# Fitting a minibinder to an arginine-rich face of a nitroreductase

Arginines and exposed nonpolar side chains make different demands on a binder: the first suit acidic partners, the second a close-fitting, greasy cover. This site on a Pseudonocardiaceae nitroreductase mixes both, and a helical, 88-residue minibinder had to accommodate them together.

Target sequence: MTSFEQMTPRERNAHMIERIRGGEHAPYQEGRHVLRVLSAPGRVTGEPRPWPIAVTQVDGRHYVAAPNRRRDWVRNLLAAGRCSVERDEQPDRRATLVEGDEAAAAVATYLAALGRPSTLWPFPSDAPVERIRRHTAEIAVFRLEPIGGAACAN

Starting binder: MELSEEEREELREMLELLRKVEDYKRGESTLTADEIIALIAEFFADDEDGQQFFEIVEASDPNDIEWFMDLFLEFFGDFEDLRKELLQ

Here is the predicted structure of the unmutated complex.
Amino acid sequence: MTSFEQMTPRERNAHMIERIRGGEHAPYQEGRHVLRVLSAPGRVTGEPRPWPIAVTQVDGRHYVAAPNRRRDWVRNLLAAGRCSVERDEQPDRRATLVEGDEAAAAVATYLAALGRPSTLWPFPSDAPVERIRRHTAEIAVFRLEPIGGAACAN
Amino acid sequence: MELSEEEREELREMLELLRKVEDYKRGESTLTADEIIALIAEFFADDEDGQQFFEIVEASDPNDIEWFMDLFLEFFGDFEDLRKELLQ
Repeated sequence: MTSFEQMTPRERNAHMIERIRGGEHAPYQEGRHVLRVLSAPGRVTGEPRPWPIAVTQVDGRHYVAAPNRRRDWVRNLLAAGRCSVERDEQPDRRATLVEGDEAAAAVATYLAALGRPSTLWPFPSDAPVERIRRHTAEIAVFRLEPIGGAACAN
Repeated sequence: MELSEEEREELREMLELLRKVEDYKRGESTLTADEIIALIAEFFADDEDGQQFFEIVEASDPNDIEWFMDLFLEFFGDFEDLRKELLQ
């Protein structure tokens, strides 16, 4: 009744968001993740919905991932196709759902960078890429590309 | 106001988890910090909002573990009154 589940997602996220906003803003590093606050319009209300998440860099590209597609932020991002990244040099991002080898590589890179086991995923955190690939329709992986970077003439 | 049996079992599991965190902070735990974090994440495996919380915990620097344990106690210490009810 008075449990954690009675707090709204915004209330639970607020502490993590404040921690990320108040902490060191680590630069992106290839093969590593950093914590960021992202925002996208809610799919029902249209109101901006911030959430905390790890952003992983692979081959100069940025990815966010979830172990399933039922997450509220996943559904919002699918509907919007875009998000903003707080305090980023290129904050406005197009969000593209990816599968196959690209998605598997992003998740494998993220899990390897954690340095500890994760039980949140539908496979072990040390699963080989081929096993992760079999789950890419079940999990959610988005590539985040700068909007305006797509307008680059060259 | 009456808790279902499923809700009572969930509360018992939460209270045991809170005890493990308290034991760790007192230096009385046989579990490592990473083991305790894994147990917390497992408890929230079926709770989408809880899973989001623990995605961030897992992705954080291990040196921040004390802060996350303090936050966990802050969020879930509100079970104090329900703890007393279960101990009856």

Initially, the binder's third helix lay across the site, with its I56 against target M16, L35, P52 and I53. Binder D34, E55 and D64 formed salt bridges with target R116, R71 and R19, respectively.

Every structure and outcome here came from computational prediction, with no assay behind it. All substitutions were in the binder, and each design was built from and compared with the best so far, called the working design.

## Helix 3 and its surroundings

E48->D + G50->L outperformed the starting binder in silico. Binder E48 had rested against target R71, whereas the shorter D48 formed a salt bridge with target R70 and a backbone hydrogen bond to R71. Binder G50 had lacked a steady partner, but L50 lay against target R12, whose long aliphatic stem can suit a leucine. Either change could have helped, and both entered the working design.

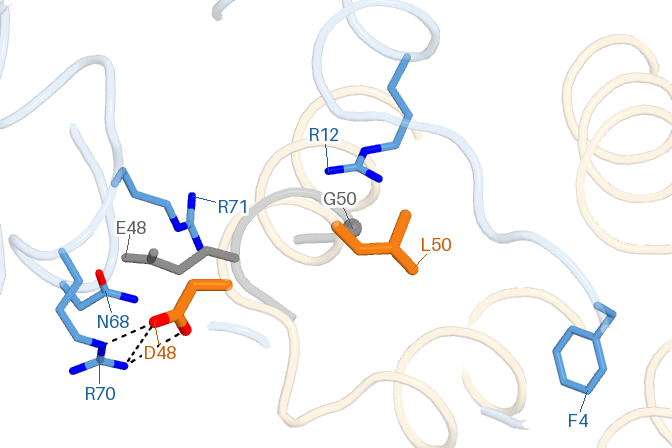
E48->D + G50->L near target R12, R70 and R71, with old side chains gray, new ones orange and target residues blue. In every panel, a dashed line is a polar contact in that particular model; the text counts only contacts that most of the models share.

L11->F + L50->V computed about level with the working design and was not kept. In helix 1, binder F11 retained leucine's contact with target F4 and also reached M1, while the smaller binder V50 only grazed target R12. A gain may have offset a loss, or neither mattered much.

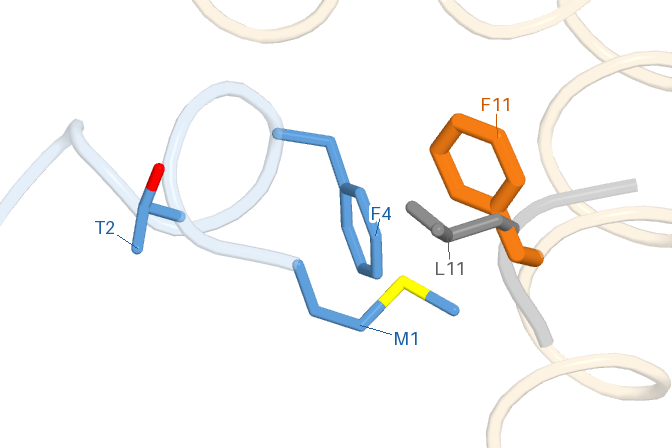
L11->F beside target M1, T2 and F4.

D49->A + F53->E made no appreciable difference in silico and was set aside. Binder A49 lost the aspartate's contact with target P9, but also removed a negative charge near target D72. Binder E53 touched target R12 and M16 as phenylalanine had, suggesting that an aromatic ring was dispensable in this pairing.

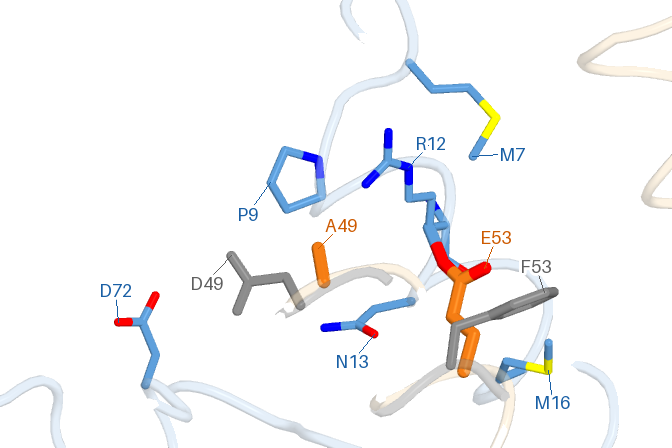
D49->A + F53->E near target P9, R12, M16 and D72.

Q52->R + P62->I underperformed badly in silico, leaving no reliable binding pose. Binder Q52 had leaned on target R71, and binder P62, in helix 4, had brushed target R116. The new arginine may have been repelled by R71, or losing proline's rigidity may have disturbed the start of helix 4.

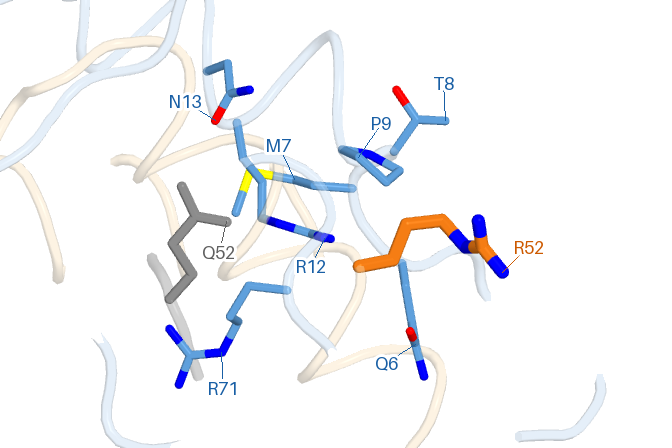
Q52->R laid onto the earlier pose, with target R12, N13 and R71.

E7->H + Q52->V also underperformed, though less severely. Binder position 7 had no steady target partner in either form, and V52 still touched target R71, so the contacts left the decline unexplained. Valine's poor fit in helices and inability to form side-chain hydrogen bonds were possible causes.

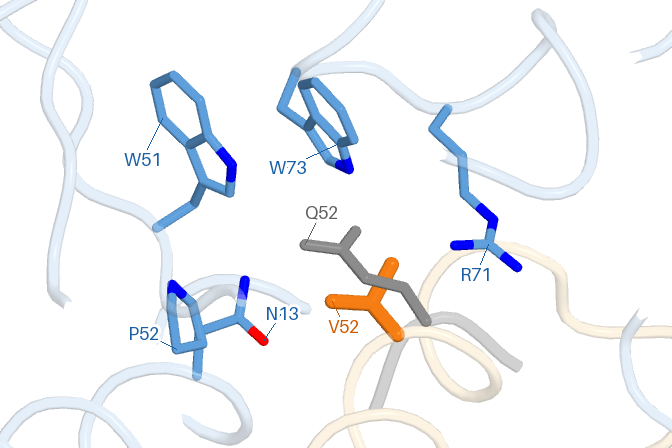
Q52->V near target W51, P52, R71 and W73.

## Where helices 3 and 4 met the target

With F53->D + P62->W, the design heavily underperformed in silico and could not be placed with confidence. Binder F53 had covered target R12 and M16, a job poorly suited to a short, charged aspartate, although glutamate had been tolerated. Both designs replacing binder P62 fell sharply, making the proline another suspect.

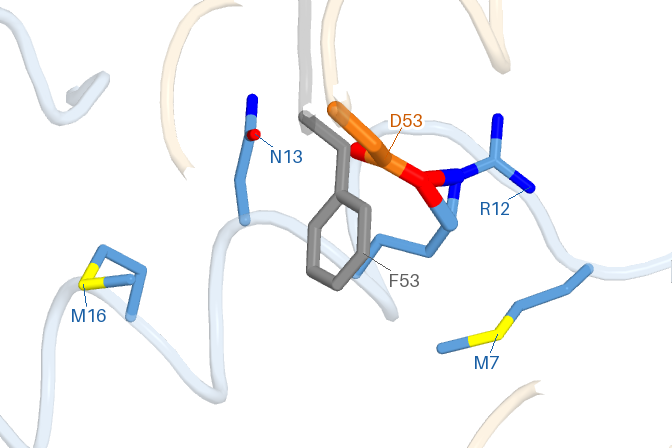
F53->D beside target M7, R12, N13 and M16.

F53->Y + W67->P underperformed the working design, again without a trustworthy pose. Tyrosine added only a hydroxyl to binder position 53. Proline, however, removed the binder tryptophan lying on target M16 and R19 and put a helix breaker into helix 4, making it the likelier cause.

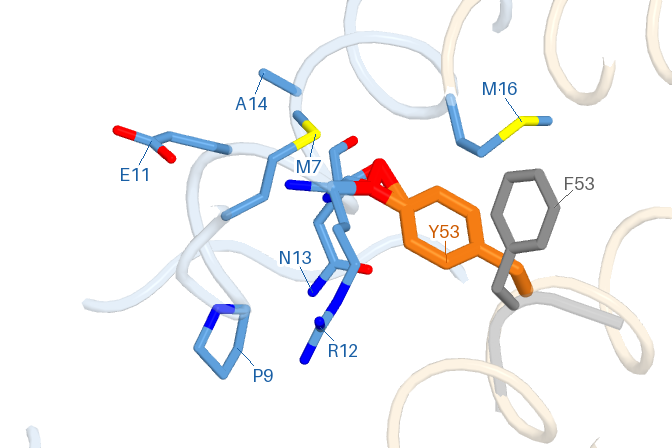
F53->Y among target R12, N13 and M16.

F53->W + F75->K roughly matched the working design in silico and was not adopted. Binder W53 kept target M16 but lost R12, while binder K75 kept target M7 but lost H15. Tryptophan's broad ring and lysine's aliphatic stem may have preserved enough nonpolar contact.

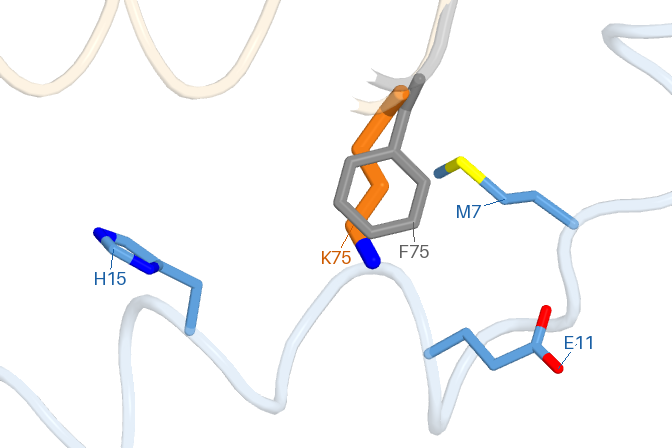
F75->K near target M7, E11 and H15.

## The target's R116 loop and the flanks of the site

F44->L + D61->Y underperformed by a wide margin, and its placement was uncertain. In the working design, binder F44 in helix 2 had no persistent target contact, and the loop residue D61 only skimmed target R116. Such sparse contacts explained little; the binder's own core, or its turn into helix 4, may have suffered.

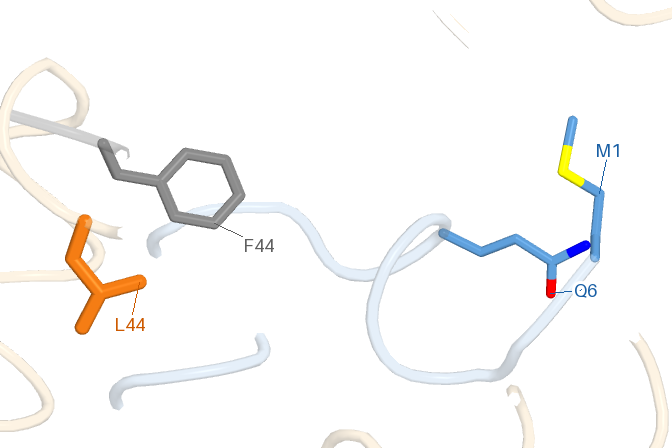
F44->L with target M1 and Q6.

E58->A + D81->L likewise underperformed severely in silico, with no dependable pose. Binder E58 had made a backbone hydrogen bond to target R116, hydrogen-bonded to S118, and rested against S118 and L120. Alanine offered neither glutamate's reach nor its polar tip. Because binder D81 in helix 5 had no steady target partner, losing E58 was the more plausible explanation.

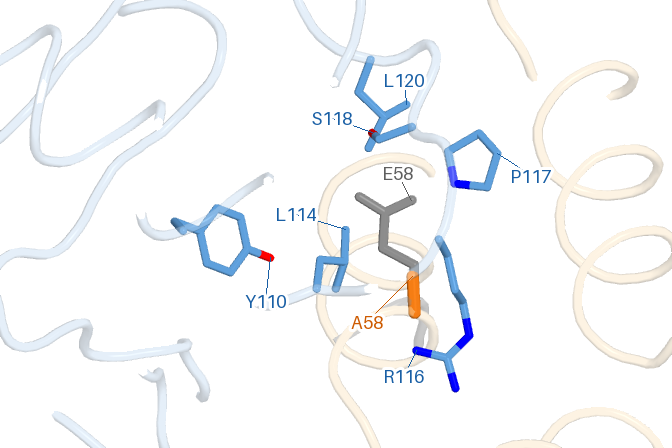
E58->A beside target R116, S118 and L120.

For D49->F + F54->Y, the result was marked underperformance and an unresolved pose. Binder D49 had sat against target P9, and binder F54 had just reached target L120. Since alanine at 49 had been tolerated in another pairing, added bulk at either position seemed a likelier problem than the lost charge.

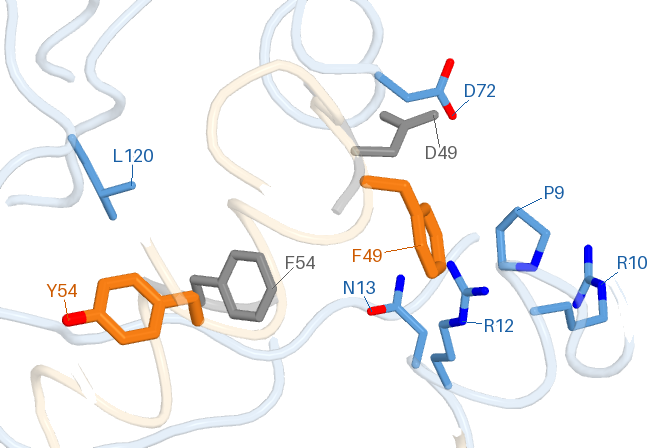
D49->F + F54->Y near target P9, D72 and L120.

D48->P + F76->A underperformed in silico. Binder P48 lost both the salt bridge to target R70 and the backbone hydrogen bond to R71, while binder A76 gave up glancing contacts with target F4 and Q6. Binder L50 and F53 now touched target F4, apparently without compensating. The result fitted a useful role for the aspartate, without isolating it.

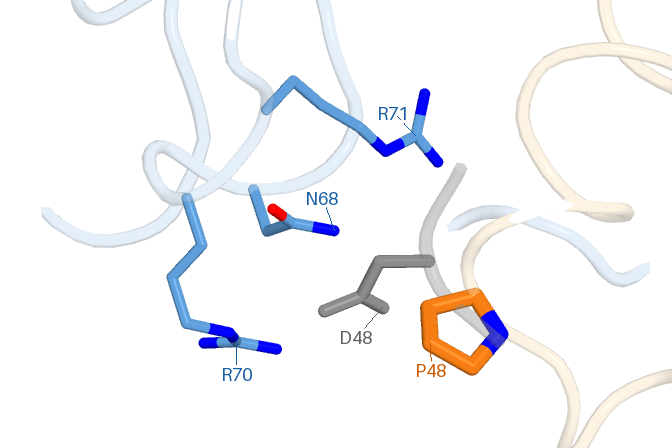
D48->P near target N68, R70 and R71.

## The nonpolar patches and their charged borders

I56->V + W67->V, which shrank both side chains, underperformed the working design. Binder V56 still touched target M16, L35 and P52 but no longer I53, and binder V67 kept target R19 but lost M16. Although binder F75 picked up target R12, the smaller residues probably left this nonpolar patch less well covered.

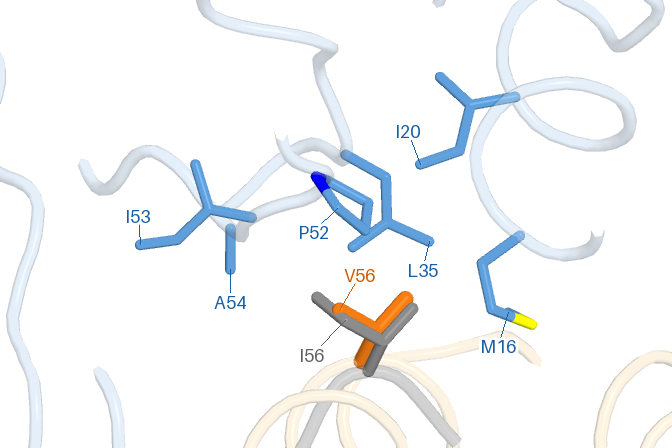
I56->V among target M16, L35, P52 and I53.

L50->K + Q52->M underperformed in silico as well. Binder M52 spread across target W51, R71 and W73, and binder Q51 gained a hydrogen bond to R71. Binder K50 still lay against target R12, but now brought a like charge close to it. That repulsion, or the loss of glutamine's amide, may have outweighed the added contacts.

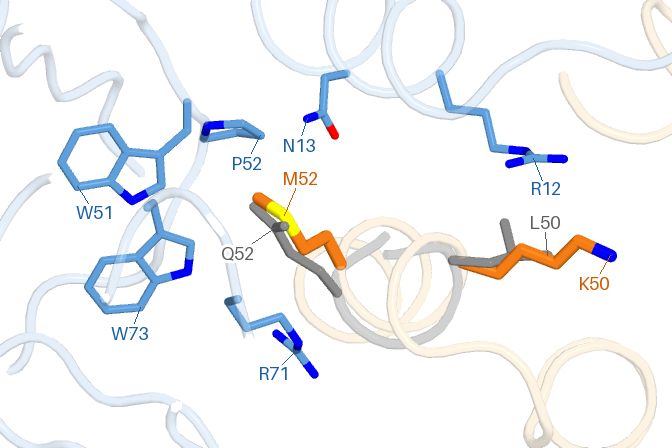
L50->K + Q52->M near target R12, W51, R71 and W73.

F54->V + F68->H outperformed the working design by a wide margin in silico and replaced it. Binder V54 settled against target L120, which the larger phenylalanine had only grazed. Binder position 68, in helix 4, had no steady target contact before or after. Elsewhere, binder F75 gained a backbone-to-backbone hydrogen bond with target M7 and contact with R12, while binder W67 lost target M16. These shifts suggested that the binder had reseated, though neither substitution could be credited alone.

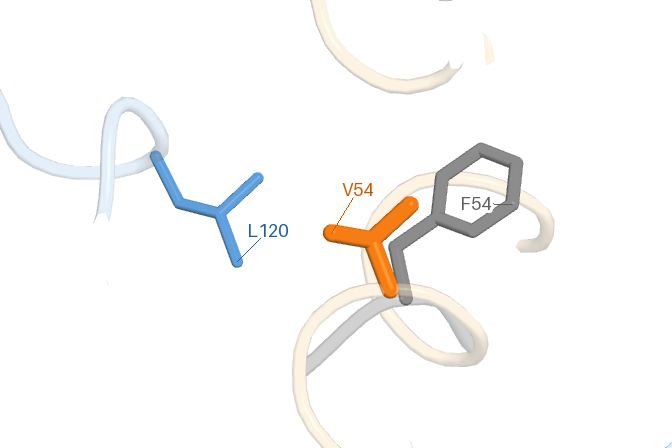
F54->V beside target L120.

A38->E + F75->K greatly underperformed the new working design, yielding no credible pose. Binder A38 in helix 2 had lightly touched target T119, so glutamate may have crowded that spot. Binder F75 now lay on target M7 and R12, where lysine could meet repulsion. Since F75->K had been tolerated in an earlier pairing, the cause could have been A38->E or the altered setting of position 75.

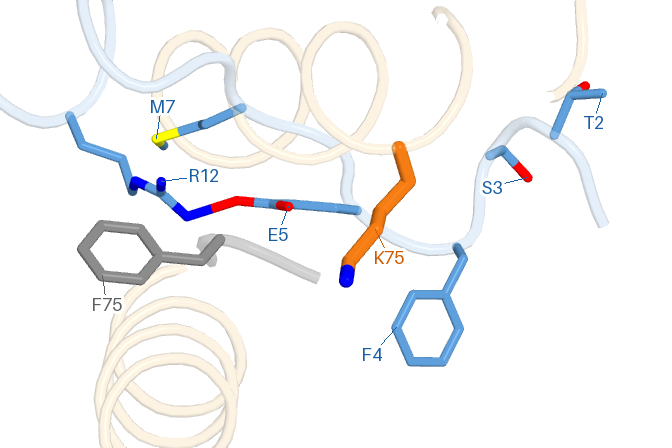
A38->E + F75->K, with the lysine substitution shown laid onto the earlier pose near target F4, M7 and R12.

## What this site asked of a binder

The best design overall carried E48->D + G50->L + F54->V + F68->H. It far outperformed the starting binder in silico, with a confidently predicted interface.

Final binder: MELSEEEREELREMLELLRKVEDYKRGESTLTADEIIALIAEFFADDDDLQQFVEIVEASDPNDIEWHMDLFLEFFGDFEDLRKELLQ

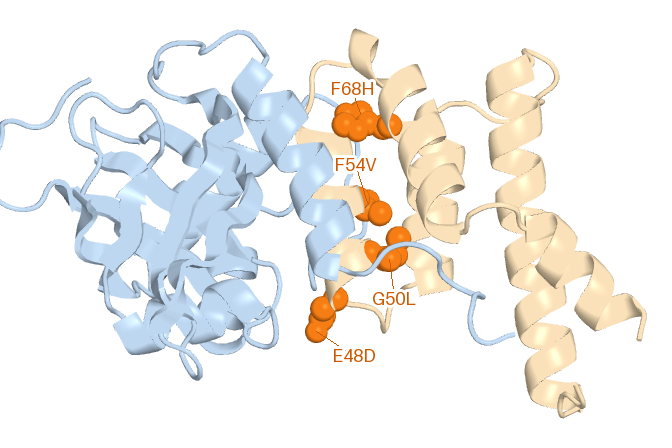
The final complex, with the target pale blue, the binder pale orange and side chains differing from the start as orange spheres.

The predictions favored acidic binder residues facing target arginines: D48 with R70, E55 with R71, D34 with R116 and D64 with R19, although the last three were never varied. Binder E58 hydrogen-bonded to target S118, and the backbone of binder V57, E58 and S60 engaged target R116.

Between these polar anchors, the predictions favored nonpolar side chains of fitting size: binder I56 on target M16, P52 and I53, a compact V54 on target L120, and L50 along target R12. In helix 4, binder W67 covered target H15 and R19, and F75 covered target M7 and R12. Binder position 53 accepted several shapes against target M16, whereas every design replacing binder Q52 or P62 lost ground.

Because substitutions came in pairs, the cautions remained inferences. The predictions argued against positive charge at binder positions 50 and 52, proline at 48 or 67, extra bulk at 49 and 54, and shortening I56, E58 or W67.